# Editing a minibinder against a Shewanella LigA domain protein

The target was the extradiol ring-cleavage dioxygenase LigAB LigA subunit domain-containing protein from Shewanella.

Target sequence: MSKLSSFLTDLSSDAKLKQAYESSPEKVMQDYGLSKEEQEAVMSCDEGKVCALIGDVDKSKILFVHHS

Starting binder sequence: SSKLMKKGKKMSIEDIMEEAKKIVEEAMEEAEKKEDEEVIQELDDKLDELEYGLLEAMKKGKYSEKEKKRYKKEFKLQAFILKIQLKLFLKNN

Backbone model:
């Protein structure tokens, strides 16, 4: 799984990460290990670019419902 | 959406965020029966309805303007992630 895909999955399921992202999005993405291109795609909310950067994924790793 | 209100009580902000995830799961289940563009458009519409429900919930609660702005951003971020998840699912279907 790409780091970008993993990041979005964690961001969706982790309230502390989500709050940190809202406060310092560039720092959070840098600390997570995303490239500058990936960071720009997420910050611009460009769904197509993000999908292209992630590429193919295993369907079993796509987050559907979080029951934690 | 009107379905969110039919539970006979107002949904909390947390309930609204969780409902967004359920909407995406339902869209993925329907993907075998519909064209990708139709599934994507229906998700967009349902998330827009859910966002409206979030805005209404915040009007009735005691939230600062800073808190309202934060929750709006959180929902938009969640919706963005969920739309990507659907598109990746369809691409790999």
């Amino acid at each position: 799984m790409s780091k970008l895909s993993s990041f979005l999955t964690d961001l969706s399921s982790d309230a502390k990460l989500k709050q940190a992202y809202e406060s310092s999005p560039e720092k959070v993405m840098q600390d997570y290990g995303l490239s500058k291109e990936e960071q720009e795609a997420v910050m611009s909310c460009d769904e197509g670019k993000v999908c292209a950067l992630i590429g193919d994924v295993d369907k079993s790793k796509i987050l559907f419902v979080h029951h934690s | 959406s009107s379905k969110l209100m039919k539970k006979g009580k107002k949904m909390s902000i947390e309930d609204i965020m969780e409902e967004a995830k359920k909407i995406v799961e339902e869209a993925m289940e329907e993907a075998e029966k519909k064209e990708d563009e139709e599934v994507i458009q229906e998700l967009d519409d349902k998330l827009d309805e859910l966002e409206y429900g979030l805005l209404e919930a915040m009007k009735k609660g005691k939230y600062s303007e800073k808190e309202k702005k934060r929750y709006k951003k959180e929902f938009k971020l969640q919706a963005f992630i969920l739309k990507i998840q659907l598109k990746l699912f369809l691409k790999n279907n």

All structures and binding outcomes here were computed predictions, untested by experiment.

## Trial 1: E18I+K83Y

E18I replaced a helix 1 glutamate that had no steady target contact, and K83Y replaced a helix 3 lysine that lay against target Glu47. The pair seemed to diminish predicted affinity greatly and was discarded.

Ile18 stayed off the target and Tyr83 still met target Glu47, but other contacts shifted, with binder Lys87 losing target Cys51. Lysine may suit the acidic neighbour better than tyrosine, although neither edit was tested alone.

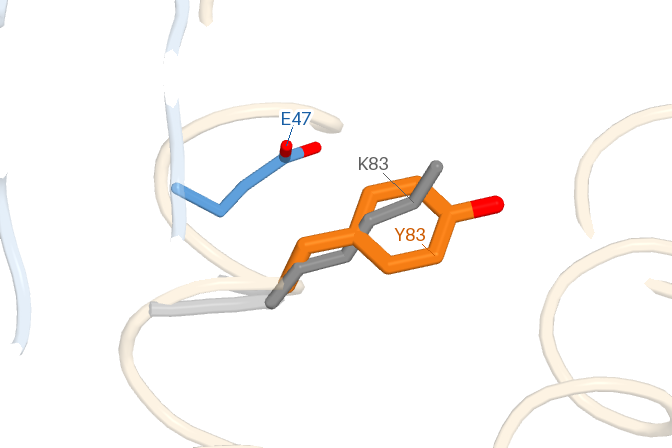
K83Y beside target Glu47, with the old side chain gray, the new one orange and the target residue blue. In every panel, a dashed line is a polar contact in that particular model; some don't hold up in repeat predictions, and the text doesn't count them.

## Trial 2: Q85K+N93Q

Binder Gln85, in helix 3, touched target Ile62 and Leu63, while the terminal Asn93 hydrogen-bonded to target Lys59. Variant Q85K+N93Q behaved in the prediction much like the baseline, the best design so far, and was not adopted.

Neither new residue held a steady contact, and binder Phe89 and Asn92 lost target Lys59 and Val57, respectively. The two original amides had probably contributed little.

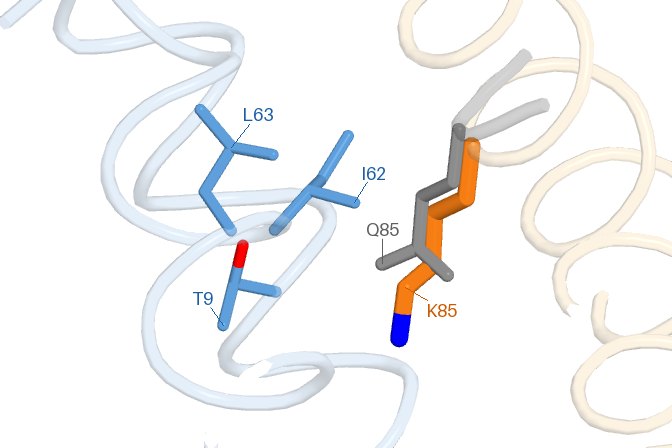
Q85K with target Thr9, Ile62 and Leu63.

## Trial 3: E74P+I81E

In helix 3, Glu74 lay against the like-charged target Glu22, and Ile81 nestled among target Leu8, Leu11 and Ser12. In the model, E74P+I81E appeared to leave the binder far worse at binding, and the baseline stood.

The variant could not be placed reliably on the target. Either edit could have been responsible: proline interrupts a helix's backbone hydrogen bonds, and burying glutamate among leucines strips water from a charge without offering it a partner.

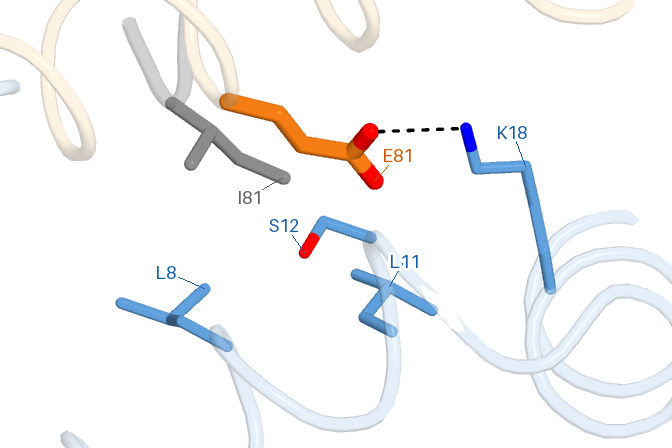
I81E with target Leu8, Leu11, Ser12 and Lys18.

## Trial 4: Q85F

Q85F put an aromatic ring in place of the helix 3 glutamine that touched target Ile62 and Leu63. For this binder, the edit was predicted to help binding, and the variant became the baseline.

Phe85 gave up target Leu63 but kept Ile62 and reached Leu8, Thr9 and Phe64. Binder Gln78 also gained a hydrogen bond to the backbone of target Ser12 and contact with target Lys18. The ring probably filled this largely nonpolar patch better than glutamine or the lysine of trial 2.

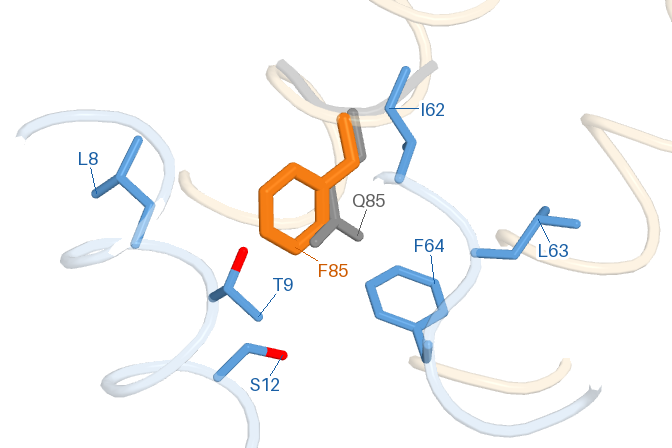
Q85F among target Leu8, Thr9, Ile62, Leu63 and Phe64.

## Trial 5: K73E

K73E reversed the charge of a helix 3 lysine that rested against target Glu22. Predicted binding showed essentially no change from the baseline, so Lys73 stayed.

Glu73 now placed a negative charge near target Glu22. Like charges repel, but water may have screened this pair enough to make the cost negligible.

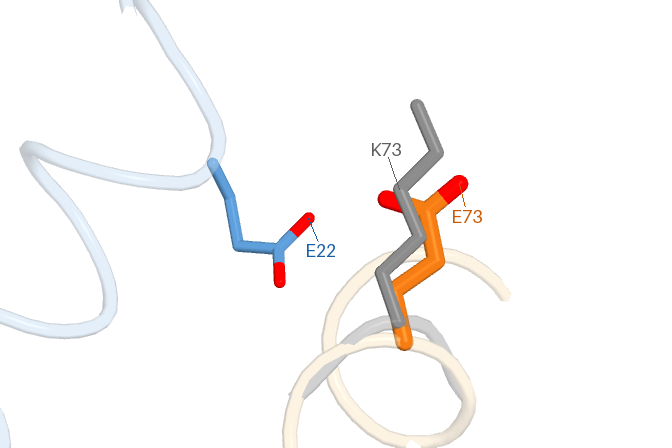
K73E beside target Glu22.

## Trial 6: F89T

F89T removed a ring near the end of helix 3 that touched target Lys59 and Ile62. The edit seemed to diminish predicted affinity and was dropped.

Thr89 kept target Lys59 but lost Ile62. Binder Glu25 also lost target Phe64, and binder Gln78 its bond to the backbone of target Ser12. Threonine was probably too short and polar to cover the loop surface that phenylalanine had reached.

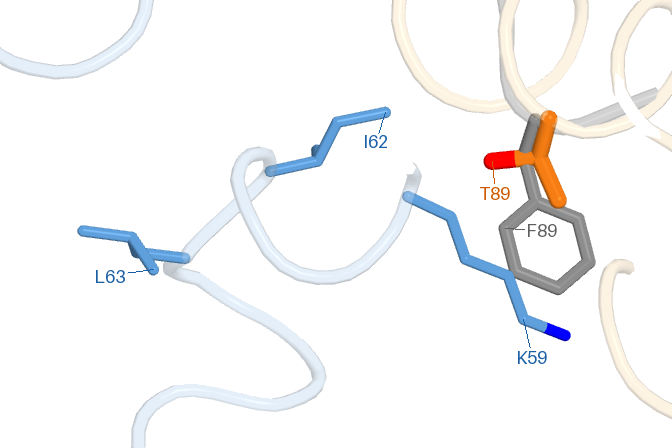
F89T with target Lys59, Ile62 and Leu63.

## Trial 7: K83F+F89A

Binder Lys83 lay along target Glu47, and binder Phe89 against target Lys59 and Ile62. Variant K83F+F89A was modelled as a severely compromised binder and was set aside.

No trustworthy arrangement of the complex emerged. Losing the ring at 89 plausibly hurt, as in trial 6, and removing a positive charge beside target Glu47 may have added to the cost.

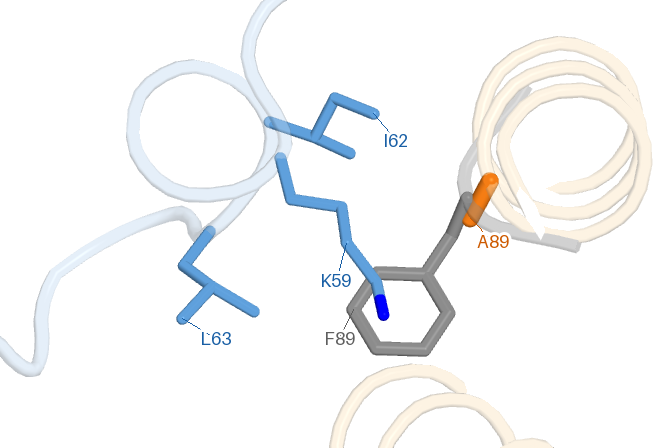
F89A, with the variant laid onto the baseline pose, near target Lys59, Ile62 and Leu63.

## Trial 8: E25I+F89M

E25I changed a helix 1 residue that touched target Phe64, and F89M changed the ring beside target Lys59 and Ile62. In the model, the pair appeared to leave the binder much worse at binding, and it was not kept.

Neither new side chain engaged the target steadily. Binder Gln78 lost its hydrogen bond to target Lys18, which now lay near the like-charged binder Lys21, and target Thr9 met binder Met28 instead of Phe85. These changes suggested that the binder had shifted, perhaps partly because flexible methionine could not stand in for a flat ring.

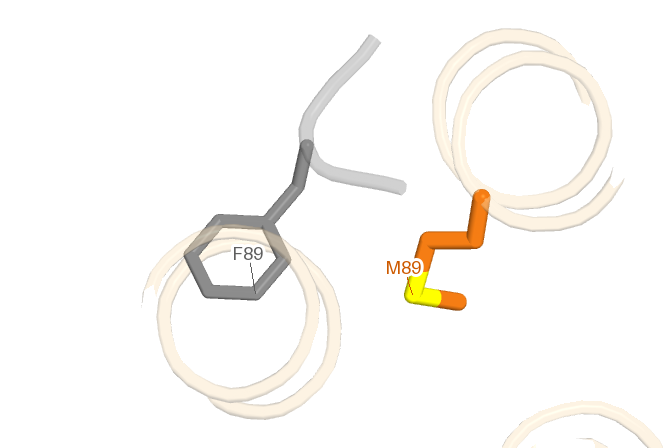
F89M, with the old binder laid onto the new pose and no target residue near enough to draw.

## Trial 9: F80Q

F80Q put an amide in place of the helix 3 ring that sat against target Val42, Cys45 and Glu47. For this binder, the edit was predicted to hinder binding severely, so Phe80 remained.

The variant's position on the target was uncertain. Because the edit stood alone, it pointed to Phe80 as an anchor, probably burying nonpolar surface that glutamine could not cover as favorably.

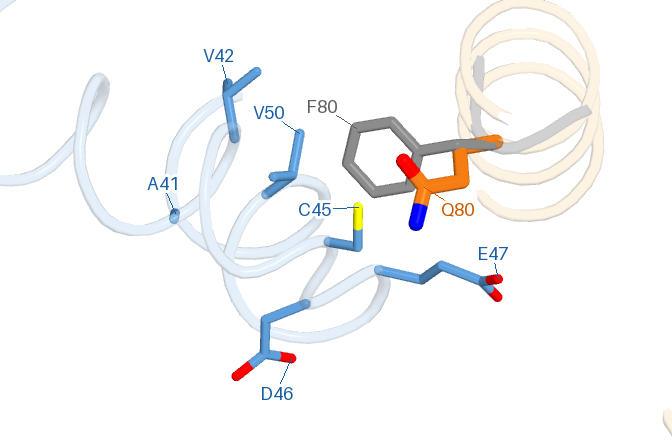
F80Q, with the variant laid onto the baseline pose, near target Val42, Cys45, Glu47 and Val50.

## Trial 10: Q78L+N92V

In helix 3, Gln78 hydrogen-bonded to target Ser12 and Lys18, while Asn92 bonded to the backbone of target Val57 and touched target Lys59. Q78L+N92V marked a large regression from the baseline in computed binding and was rejected.

The model gave no dependable view of the new contacts. Leucine and valine side chains cannot form hydrogen bonds, so lost polar pairing was a likely cause, though the share of each edit was unknown.

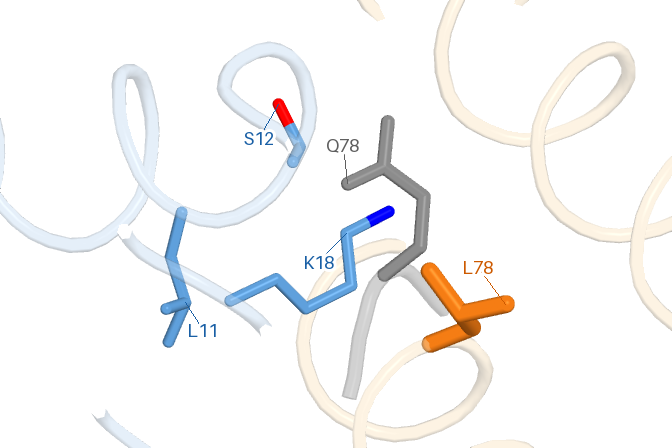
Q78L with target Leu11, Ser12 and Lys18.

## Trial 11: L77N+F80S

Binder Leu77 touched target Leu11 and Tyr21, and Phe80, a turn further along helix 3, met target Val42, Cys45 and Glu47. L77N+F80S seemed to diminish predicted affinity sharply, and the baseline was retained.

No convincing bound position was found. Both edits traded hydrophobic bulk for small polar groups, but given trial 9, the loss of Phe80 alone might have sufficed.

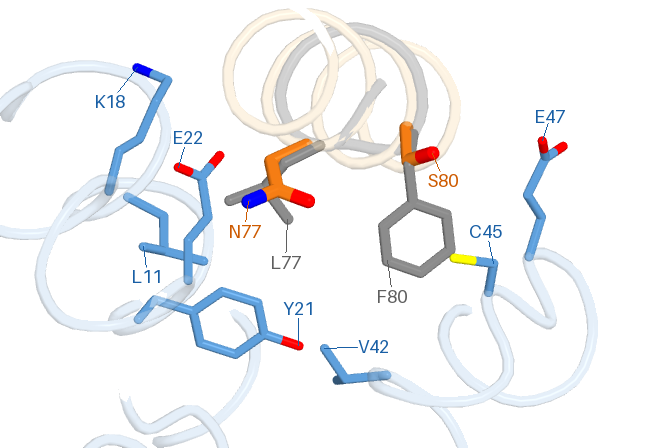
L77N+F80S, with the variant laid onto the baseline pose, near target Leu11, Tyr21, Val42, Cys45 and Glu47.

## Trial 12: Q78W+F80L

Q78W enlarged the binder residue that bonded to target Ser12 and Lys18, while F80L shrank the one against target Val42, Cys45 and Glu47. The variant behaved as a badly compromised binder in the prediction and was discarded.

Its placement was too doubtful for contacts to be read. Tryptophan may have crowded a polar site, or leucine may have underfilled the space left by the ring.

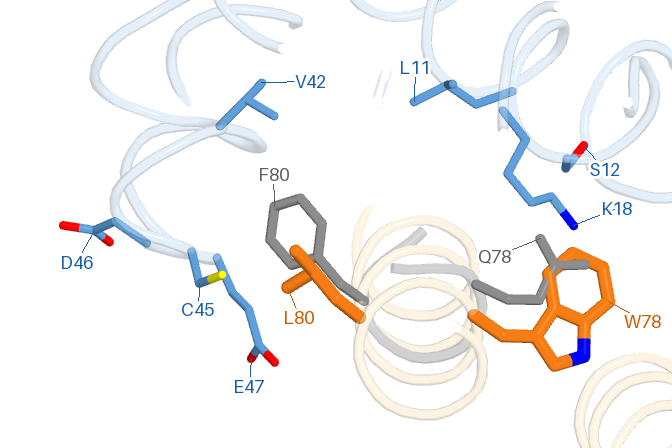
Q78W+F80L with target Ser12, Lys18, Val42, Cys45 and Glu47.

## Trial 13: E74L

E74L removed the charge from a helix 3 residue that only grazed target Lys18, Gln19 and Glu22. In the model, it appeared to leave the binder no better or worse at binding, and it was not carried forward.

Leu74 settled against target Lys18 and Glu22. Binder Arg70 also reached target Glu22, binder Lys21 hydrogen-bonded to target Ser13, and binder Glu25 exchanged target Phe64 for Val65. These contacts may have been too peripheral to matter.

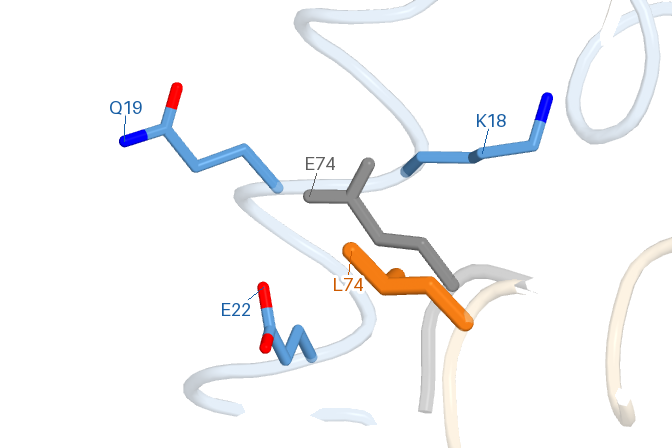
E74L with target Lys18, Gln19 and Glu22.

## Trial 14: I13P+I84V

Binder Ile13, in helix 1, had no steady target contact, whereas Ile84, in helix 3, touched target Leu8, Glu47 and Val50. For this binder, I13P+I84V was predicted to help binding, and both edits joined Q85F in the baseline.

Pro13 stayed off the target. Val84 kept target Glu47 and Val50 but lost Leu8, and binder Gln78 lost its bond to the backbone of target Ser12. The contacts did not explain the gain. Proline may have suited the start of helix 1, or the smaller valine may have eased the fit, but neither was tested alone.

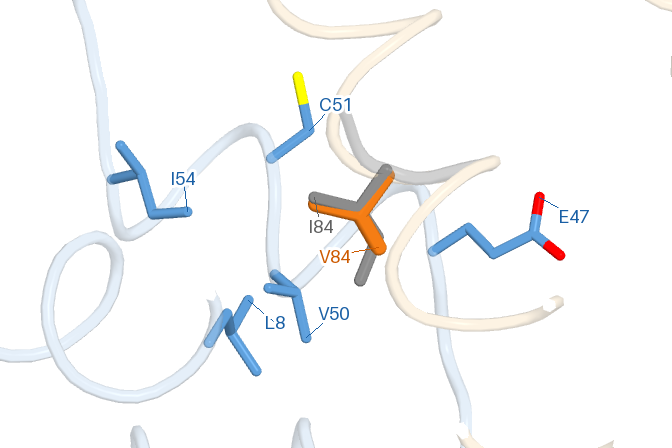
I84V among target Leu8, Glu47, Val50, Cys51 and Ile54.

## Trial 15: L77E+N92Y

Binder Leu77 now touched target Leu11, Lys18 and Tyr21, and binder Asn92 hydrogen-bonded to the backbone of target Val57. In predicted binding, L77E+N92Y was a steep regression from the baseline, and it was dropped.

Tyr92 bonded to the backbone at target Gly55 and Val57. Glu77, however, lost the leucine's contacts and lay near target Glu22, while binder Gln78 lost its hydrogen bond to target Ser12. Trading hydrophobic contact for charge repulsion at 77 seemed the likelier cause, although the edits were not separated.

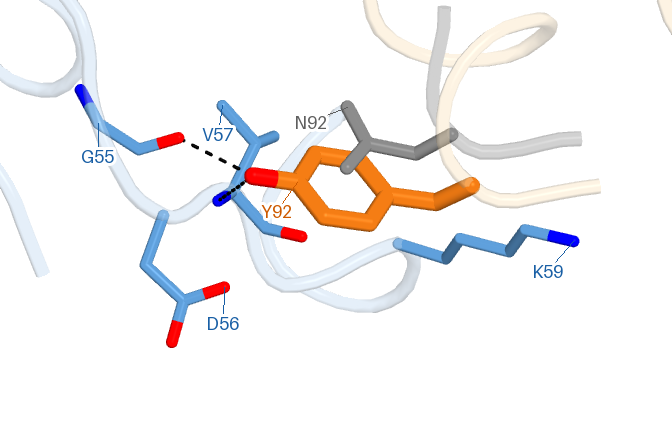
N92Y with target Gly55, Asp56, Val57 and Lys59.

## Trial 16: A31S+Q78F

Binder Ala31, in helix 1, made no lasting target contact, while binder Gln78 hydrogen-bonded to target Ser12 and Lys18. A31S+Q78F seemed to diminish predicted affinity and was not adopted.

Ser31 found no target partner, and Phe78 touched target Ser12 without the glutamine's hydrogen bonds. Binder Leu82 gained target Phe64, but binder Leu77 and Phe89 lost target Lys18 and Ile62, respectively. Leucine, tryptophan and phenylalanine at 78 had all accompanied losses, suggesting a need for the amide, though each came with a second edit.

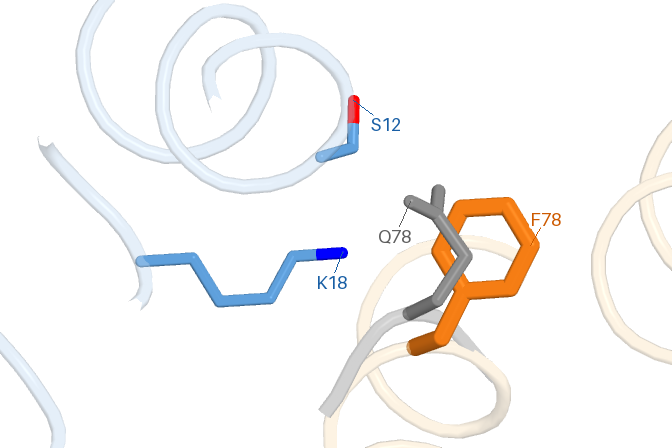
Q78F with target Ser12 and Lys18.

## The final design

The best design was I13P+I84V+Q85F. It had a confidently modelled interface and was predicted to bind far better than the starting design.

Final binder sequence: SSKLMKKGKKMSPEDIMEEAKKIVEEAMEEAEKKEDEEVIQELDDKLDELEYGLLEAMKKGKYSEKEKKRYKKEFKLQAFILKVFLKLFLKNN

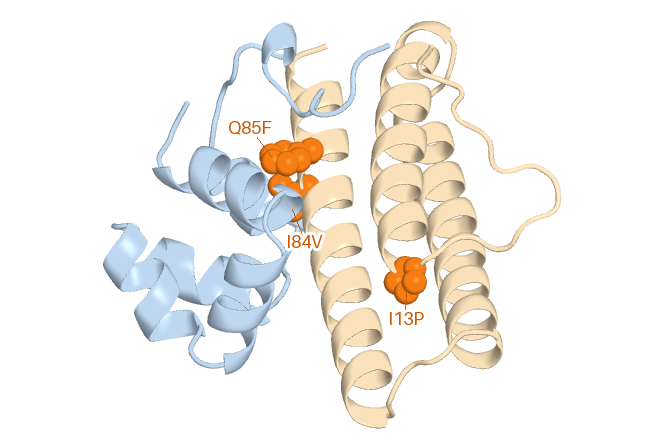
The final complex, with the target pale blue, the binder pale orange and the side chains changed from the start as orange spheres.

## What the predictions favored

The predictions favored an interface carried by binder helix 3, with aromatic rings at three positions: Phe80 against target Val42, Cys45 and Glu47, Phe85 against target Leu8 and Thr9, and Phe89 against target Lys59 and Ile62. Single edits supported each of these. Aliphatic side chains completed the binder's face, with Leu77 and Ile81 beside target Leu11, Val84 beside target Val50, and the unedited Leu88 against target Cys51 and Ile54. Val84 was favored only in company with Pro13, as it was never tried alone.

Around that face, paired edits suggested keeping binder Gln78 to hydrogen-bond with target Ser12 and Lys18, and binder Lys83 beside target Glu47. Binder Lys87 formed a salt bridge with that glutamate, and binder Asn92 bonded to the backbone of target Val57, but neither contribution was isolated. Binder positions 73 and 74 tolerated glutamate and leucine, respectively, without gain.

The predictions disfavored replacing the rings at binder positions 80 and 89 with smaller, polar side chains. With less certainty, they also argued against acidic residues at 77 or 81, hydrophobic residues at 78, aromatic residues at 83, and proline within helix 3.